Design review of a nanobody against SH3 domain-binding glutamic acid-rich-like protein 3

The target is SH3 domain-binding glutamic acid-rich-like protein 3, isoform X2, from Elasmobranchii (sharks and rays), or possibly one domain of it.

Target sequence: MCPLSLSLSPSPHSWLVKSQQSEVTRVMDSKGIKYEMIDIAQNNSLKEEMRTKSGNPNALPPQIFNGEQHCGGYEDFVEAVETSDVRKFLKLD

Starting nanobody (VHH): QVQLVESGGGLVQAGGSLRLSCAASGFTSPIFTLYWYRQAPGKEREWVAAISRSGGITEYADSVKGRFTISRDNAKNTVYLQMNSLKPEDTAVYYCYVQKRGSYWGQGTQVTVSA

Backbone model:
């Protein structure tokens, strides 16, 4: 089972992106879920890798992966929280 | 699955107004961060506006700031784009967009602004 990673941009220009990333990290932390942060602002290849792995050339952070498997983005995460399916969403069970 | 349907496009004279709607359905919870994009003939699709799930955060492209207002009615699962002081340069197909696992685009609604 591969470790979880979260692709994000720590200082985005967009309030919307900043808000979404903060919500994901806050919820994951509160549930004791461990993950690695991948800072896509470090270089364009990390951003392109996020988009390639998510299968979406327009993908915006945050994006959540379990190893090479794409779990989803912000909207998918929020849905999983609302339906109490977070472990299934994260491919942990 | 997500279904996005735009409406409200049409032909309008410069200086006029239109209100576009984007209705979302097909989910347990059809409330999403929603983006408006537009594409003029021969140009790349460009971002226009965005609204958070609650409506508390809105963002606009510089070219439309002050003229366009994005809003939402979550009881109706609908996002609106109020377009005022329309210019011929605003002529385009307008799309709503949701990022959910991938890309979900509506079919688009044509806005044509005559001089």
């Amino acid at each position: 089972m591969c470790p979880l990673s979260l692709s994000l941009s720590p200082s985005p220009h967009s309030w919307l992106v900043k808000s979404q990333q903060s919500e994901v990290t806050r919820v994951m932390d509160s549930k004791g879920i461990k993950y690695e942060m991948i800072d896509i602002a470090q270089n364009n290849s990390l951003k392109e890798e996020m988009r390639t792995k998510s299968g979406n050339p327009n993908a915006l952070p945050p994006q959540i992966f379990n190893g090479e498997q794409h779990c989803g983005g912000y909207e998918d995460f929020v849905e999983a929280v609302e339906t109490s399916d977070v472990r299934k969403f994260l491919k942990l069970d | 699955q997500v279904q996005l349907v735009e409406s409200g496009g049409g032909l309008v004279q410069a200086g006029g107004s239109l209100r576009l709607s984007c209705a979302a359905s097909g989910f347990t919870s059809p409330i999403f961060t929603l983006y408006w994009y537009r594409q003029a003939p021969g140009k790349e699709r460009e971002w226009v506006a965005a609204i958070s799930r609650s409506g508390g955060i809105t963002e606009y492209a510089d070219s439309v700031k002050g003229r366009f207002t994005i809003s939402r009615d979550n009881a109706k699962n609908t996002v609106y784009l109020q377009m005022n002081s329309l210019k011929p340069e605003d002529t385009a197909v307008y799309y709503c967009y949701v990022q959910k696992r991938g890309s979900y685009w509506g079919q688009g609604t044509q806005v044509t602004v005559s001089a």

The site on the target combines an acidic helix (Glu75, Asp76, Glu79, Glu82), hydrophobic residues (Trp15, Leu16, Leu60) and a loop around Asn56. Numbering runs sequentially along each chain, without an antibody scheme. All structures and outcomes here are computed predictions about the interface, and none is measured.

Trial 1. Binder Phe32 goes to Met and Arg53 to Tyr. Phe32 rests against target Glu75, while Arg53 lies against target Tyr74 and Val78 and forms salt bridges with Glu75 and Glu82. The variant is expected to be a far weaker binder than the starting design. It cannot be placed reliably on the target. Losing a positive charge beside the acidic helix is a plausible cause, though the two effects cannot be separated.

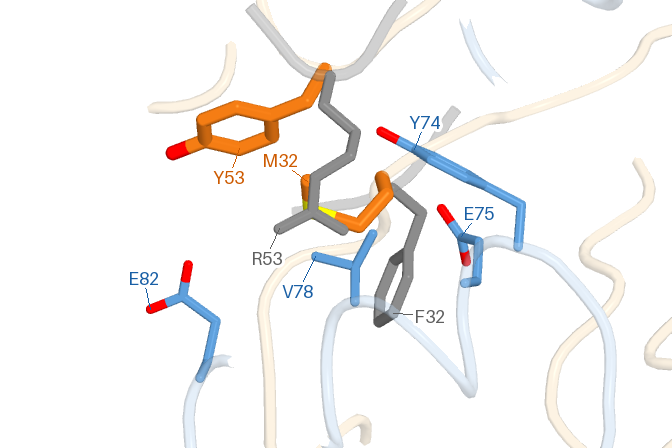
Binder Arg53 to Tyr and Phe32 to Met near target Tyr74, Glu75, Val78 and Glu82, with old side chains gray, new ones orange and target residues blue. Each close-up shows one of several predicted models, with close polar atoms joined by dashes; a bond that most other predictions lack is treated as absent in the text.

Trial 2. Binder Thr33 goes to Pro and Ile57 to Leu. Thr33 touches target Leu16 and hydrogen-bonds to Gln20 and Glu75, also engaging Glu75 through its backbone. Ile57 covers target Trp15 and Leu16. The pair comes out far behind in the prediction, with no dependable binding arrangement. Proline has neither a hydroxyl nor a backbone NH, which may contribute.

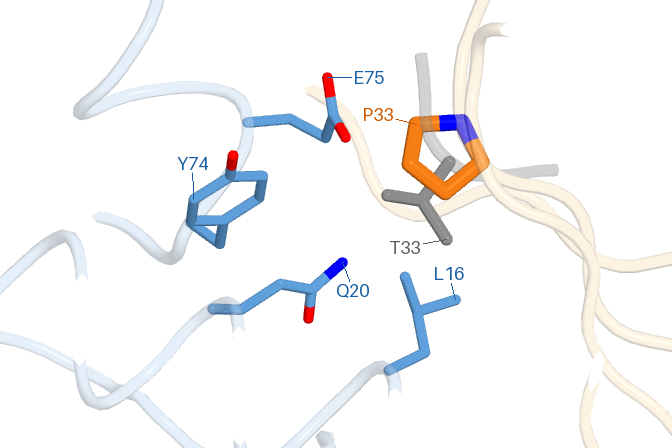
Binder Thr33 to Pro, with target Leu16, Gln20 and Glu75.

Trial 3. Binder Thr33, the partner of target Gln20 and Glu75, goes to Met, and binder Ser52, which grazes target Leu16, to Leu. This design is predicted to bind much more weakly. Its placement is uncertain, and either the missing threonine hydroxyl or crowding by larger side chains could be responsible.

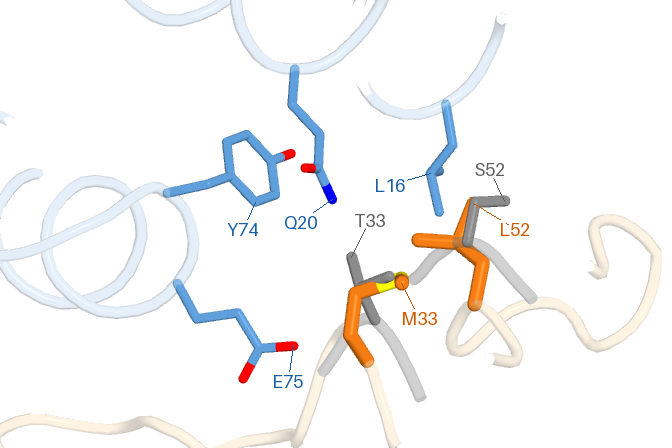
Binder Thr33 to Met and Ser52 to Leu, with target Leu16, Gln20 and Glu75.

Trial 4. Binder Phe32, against target Glu75, goes to Leu, and binder Ser103, hydrogen-bonded to target Asn56, to His. The variant comes out ahead in the prediction and becomes the running best. Leu32 keeps the Glu75 contact, while His103 lies along target Gly55 and Asn56 and bonds to the Gly55 backbone. Binder Thr28, Tyr97 and Arg101 gain contacts with target Glu79, Asn56 and Gly72, respectively. The broader interface probably helps, but neither substitution is isolated.

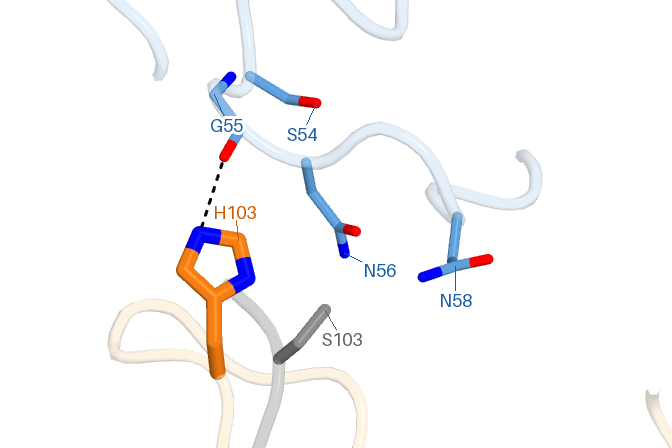
Binder Ser103 to His, with target Gly55, Asn56 and Asn58.

Trial 5. Binder Gly102, which has no lasting contact with the target, goes to Thr. The result is expected to be a weaker binder than the running best. Thr102 adds no contact, while binder Gln99 loses its packing with target Leu60, and binder Lys100 its hold on target Glu75 and Asp76. Glycine may allow a CDR3 shape that positions these neighbors.

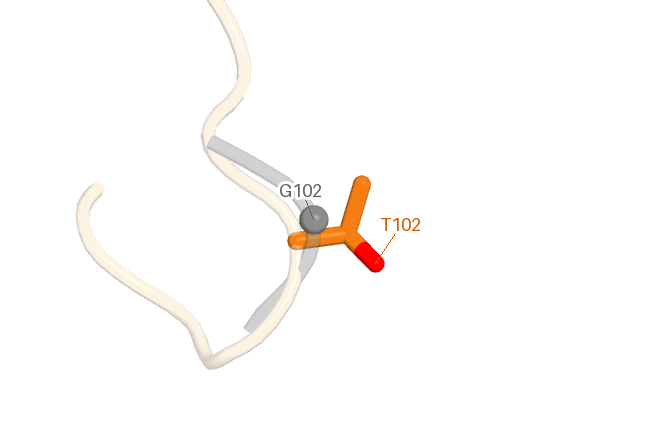
Binder Gly102 to Thr, with no target residue near enough to draw.

Trial 6. Binder Arg101 goes to Trp. The arginine lies across target His70, Gly72 and Asp76, near the similarly charged Lys91, bonding to the His70 backbone and, through its own backbone, to Asp76. Predicted binding is far weaker. No reliable complex emerges, perhaps because a rigid ring system fits poorly where a flexible chain lies.

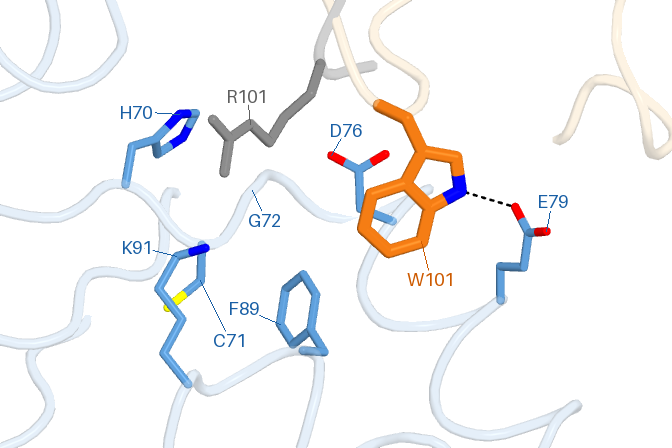
Binder Arg101 to Trp, with target His70, Gly72, Asp76 and Lys91.

Trial 7. Binder Arg53, which touches target Tyr74 and pairs with Glu75 and Glu82, goes to Lys. The design falls far behind in the prediction. Lys53 only brushes these residues, and binder Ser29 loses its hydrogen bond to target Glu82. Charge alone seems insufficient: arginine's longer reach and broad guanidinium group probably matter.

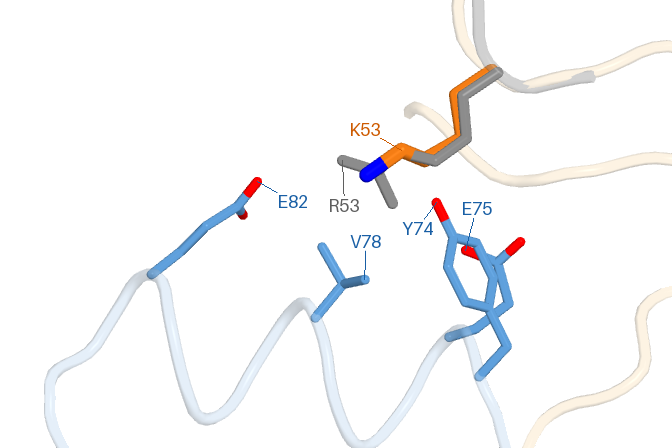
Binder Arg53 to Lys, with target Tyr74, Glu75 and Glu82.

Trial 8. Binder Tyr35, nestled against target Leu16 and Leu60, goes to Gln. The variant is predicted to bind much more weakly. Gln35 scarcely reaches Leu60, and binder Gln99 and Arg101 lose packing with target Leu60 and Gly72, respectively. The smaller polar side chain likely leaves the leucines poorly covered.

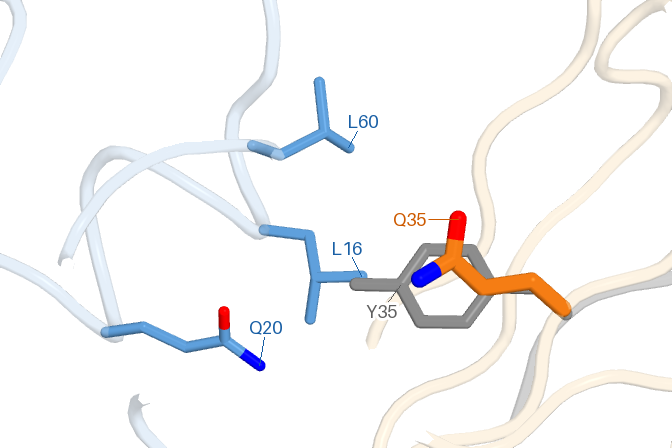
Binder Tyr35 to Gln, with target Leu16, Gln20 and Leu60.

Trial 9. Binder Arg101, spanning target His70, Gly72 and Asp76, goes to Phe. A weaker binder is expected. Phe101 retains only its backbone bond to Asp76, and binder Ser29 and Lys100 lose contacts with the acidic helix. As with tryptophan, an aromatic ring seems a poor replacement for a flexible hydrogen-bond donor.

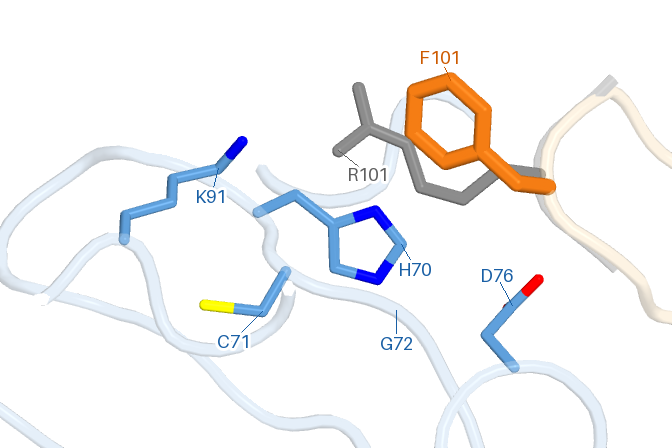
Binder Arg101 to Phe, with target His70, Gly72 and Asp76.

Trial 10. Binder Tyr35, on target Leu16 and Leu60, goes to His, and binder Tyr97, hydrogen-bonded to target Asn56, to Arg. Together they come out behind in the prediction. Arg97 keeps that bond, and binder Gln99 and Arg101 add bonds to the target backbone, but His35 hardly meets either leucine. Lost hydrophobic packing may contribute.

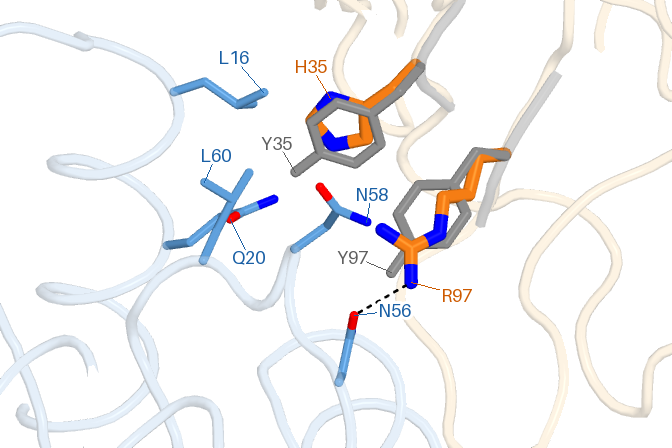
Binder Tyr35 to His and Tyr97 to Arg, with target Leu16, Asn56 and Leu60.

Trial 11. Binder Thr33 goes to Val and Gln99 to Met. Thr33 bonds to target Gln20 and Glu75, while Gln99 touches target Ala59 and Leu60 and bonds to the Leu60 backbone. The design is expected to be a far weaker binder. It finds no trustworthy position on the target. Both substitutions roughly preserve size, suggesting that lost hydrogen bonding at one or both positions matters.

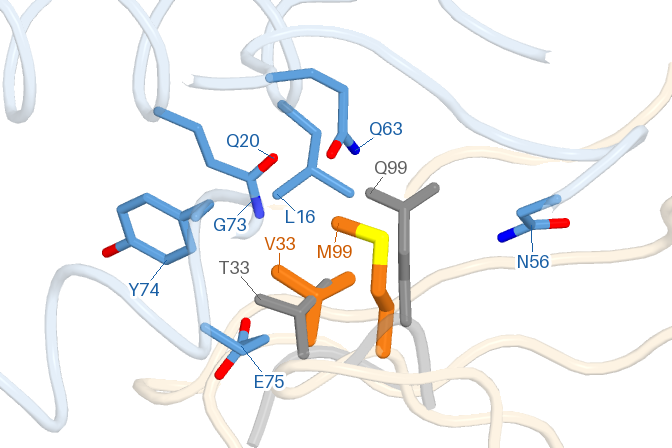
Binder Gln99 to Met and Thr33 to Val, overlaid on the earlier design's pose, with target Gln20, Asn56, Gln63 and Glu75.

Trial 12. Binder Tyr97, the partner of target Asn56, goes to Arg on its own. This variant is predicted to bind more weakly. Arg97 only skims target Asn56 and Asn58, and a new bond from binder Arg101 to the target Cys71 backbone apparently does not compensate. Arginine also trails in trial 10 with the Asn56 bond intact, so tyrosine's shape may count too.

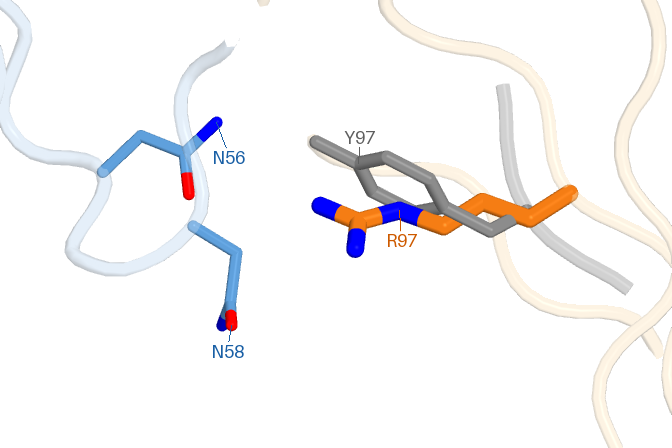
Binder Tyr97 to Arg, with target Asn56 and Asn58.

Trial 13. Binder Ile31, in marginal contact with target Glu75, goes to Arg. The prediction comes out about level, and the running best keeps Ile31. Binder Arg101 gains a bond to the target Cys71 backbone, but Arg31 stays marginal, probably too peripheral for its charge to help.

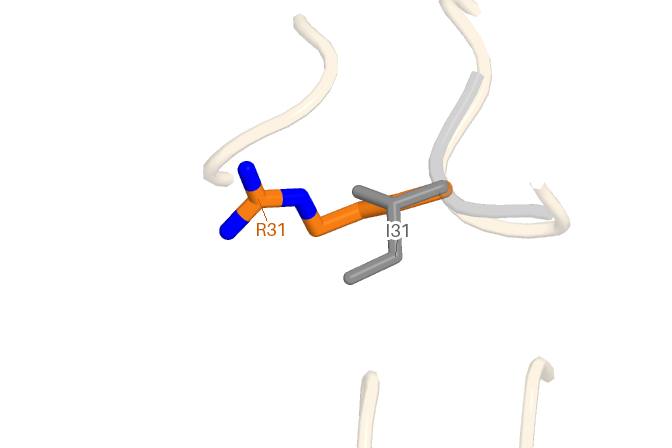
Binder Ile31 to Arg, with no target residue within drawing range.

Trial 14. Binder Tyr35, on target Leu16 and Leu60, goes to Arg, and binder Arg101, across target His70, Gly72 and Asp76, to Lys. The design is predicted to bind more tightly, and both substitutions carry forward. Arg35 leans on Leu60 alone, Lys101 keeps the His70 and Asp76 hydrogen bonds without the packing, and binder His103 loses its bond to target Gly55. These contacts do not explain the gain, which belongs to the pair.

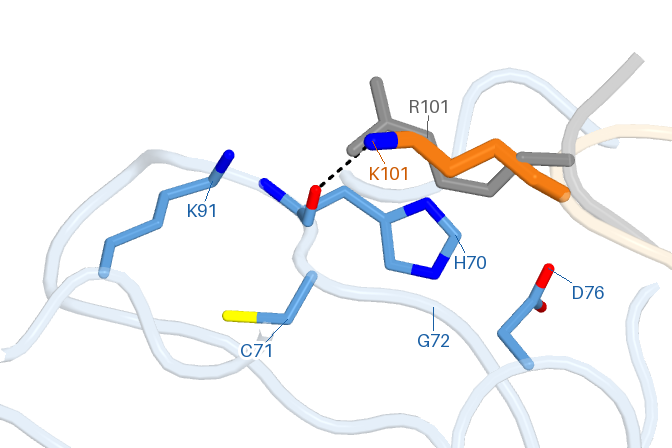
Binder Arg101 to Lys, with target His70, Gly72, Asp76 and Lys91.

Trial 15. Binder Ile31, grazing target Glu75, goes to Leu, and binder Arg35, against target Leu60, to Val. The prediction puts this far behind the running best. Neither new residue holds a contact, and binder Glu59 loses packing with target Leu16, although binder His103 gains a bond to target Asn56. Valine is probably too short to reach Leu60, consistent with trial 8.

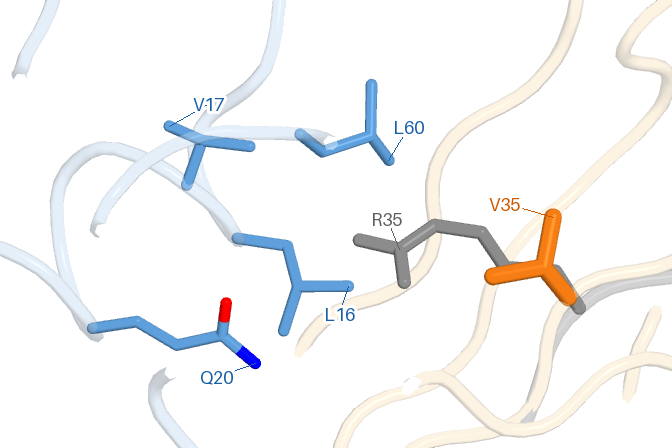
Binder Arg35 to Val, with target Leu16, Gln20 and Leu60.

Trial 16. Binder Thr33, bonded to target Gln20 and Glu75, goes to Glu, and binder His103, against target Asn56, to Tyr. Weaker binding is predicted. Glu33 touches target Leu16 and keeps the Gln20 and backbone bonds, but trades the side-chain bond to Glu75 for likely repulsion. Tyr103 extends over target Asn56 and Pro57, while binder Gln99 loses packing with target Ala59 and Leu60. Either substitution could be responsible.

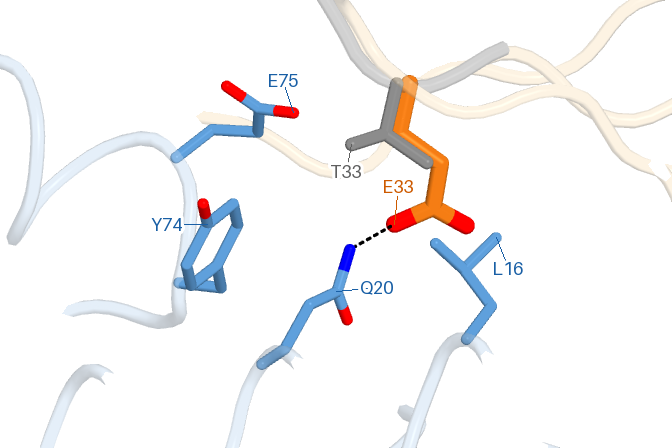
Binder Thr33 to Glu, with target Leu16, Gln20 and Glu75.

Trial 17. Binder Gln99, which touches target Ala59 and Leu60 and bonds to the Leu60 backbone, goes to Asp. The variant is expected to be a stronger binder and becomes the running best. Asp99 keeps the Leu60 interactions and adds a hydrogen bond to target Gln63. Binder Lys101 settles against target Gly72 and Asp76, and binder His103 regains its bond to target Gly55, though binder Arg53 leaves target Tyr74. The shorter side chain may seat CDR3 more closely.

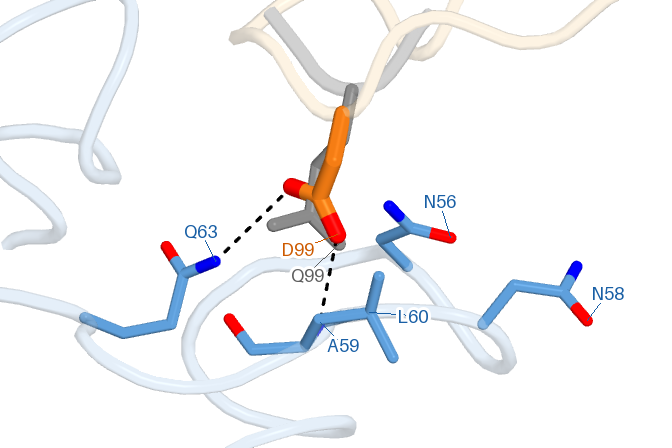
Binder Gln99 to Asp, with target Ala59, Leu60 and Gln63.

The best design overall comes from trial 17 and is predicted to bind far more tightly than the start, with a confidently modelled interface. It carries Phe32 to Leu, Tyr35 to Arg, Gln99 to Asp, Arg101 to Lys and Ser103 to His.

Final sequence: QVQLVESGGGLVQAGGSLRLSCAASGFTSPILTLRWYRQAPGKEREWVAAISRSGGITEYADSVKGRFTISRDNAKNTVYLQMNSLKPEDTAVYYCYVDKKGHYWGQGTQVTVSA

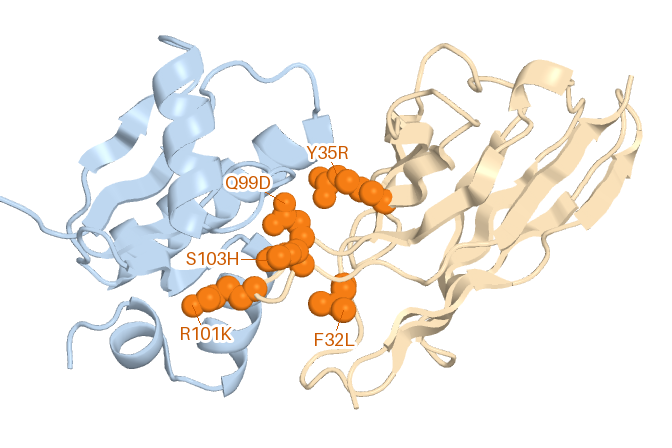
The whole final complex, with the target pale blue, the binder pale orange and side chains that differ from the start as orange spheres.

Along the target's acidic helix, the predictions favor binder Arg53 reaching Glu82, binder Lys100 pairing with Asp76 and Glu79, and the small hydroxyl-bearing Thr33 linking target Glu75 and Gln20. Binder position 35 appears to need a side chain that reaches target Leu60, as Tyr and Arg do. Binder Ile57 and Glu59 cover the region around target Leu16, though neither is tested alone.

In CDR3, the predictions favor Tyr97, a short hydrogen-bond acceptor at 99, a flexible cation at 101 and Gly102. Binder Leu32 with His103, and Arg35 with Lys101, are supported only as pairs. Single substitutions argue against Gln35, Lys53, Arg97, Thr102 and aromatic rings at 101 in the binder. Replacing Thr33, or putting His or Val at 35, also looks unfavorable, although that evidence comes from paired substitutions.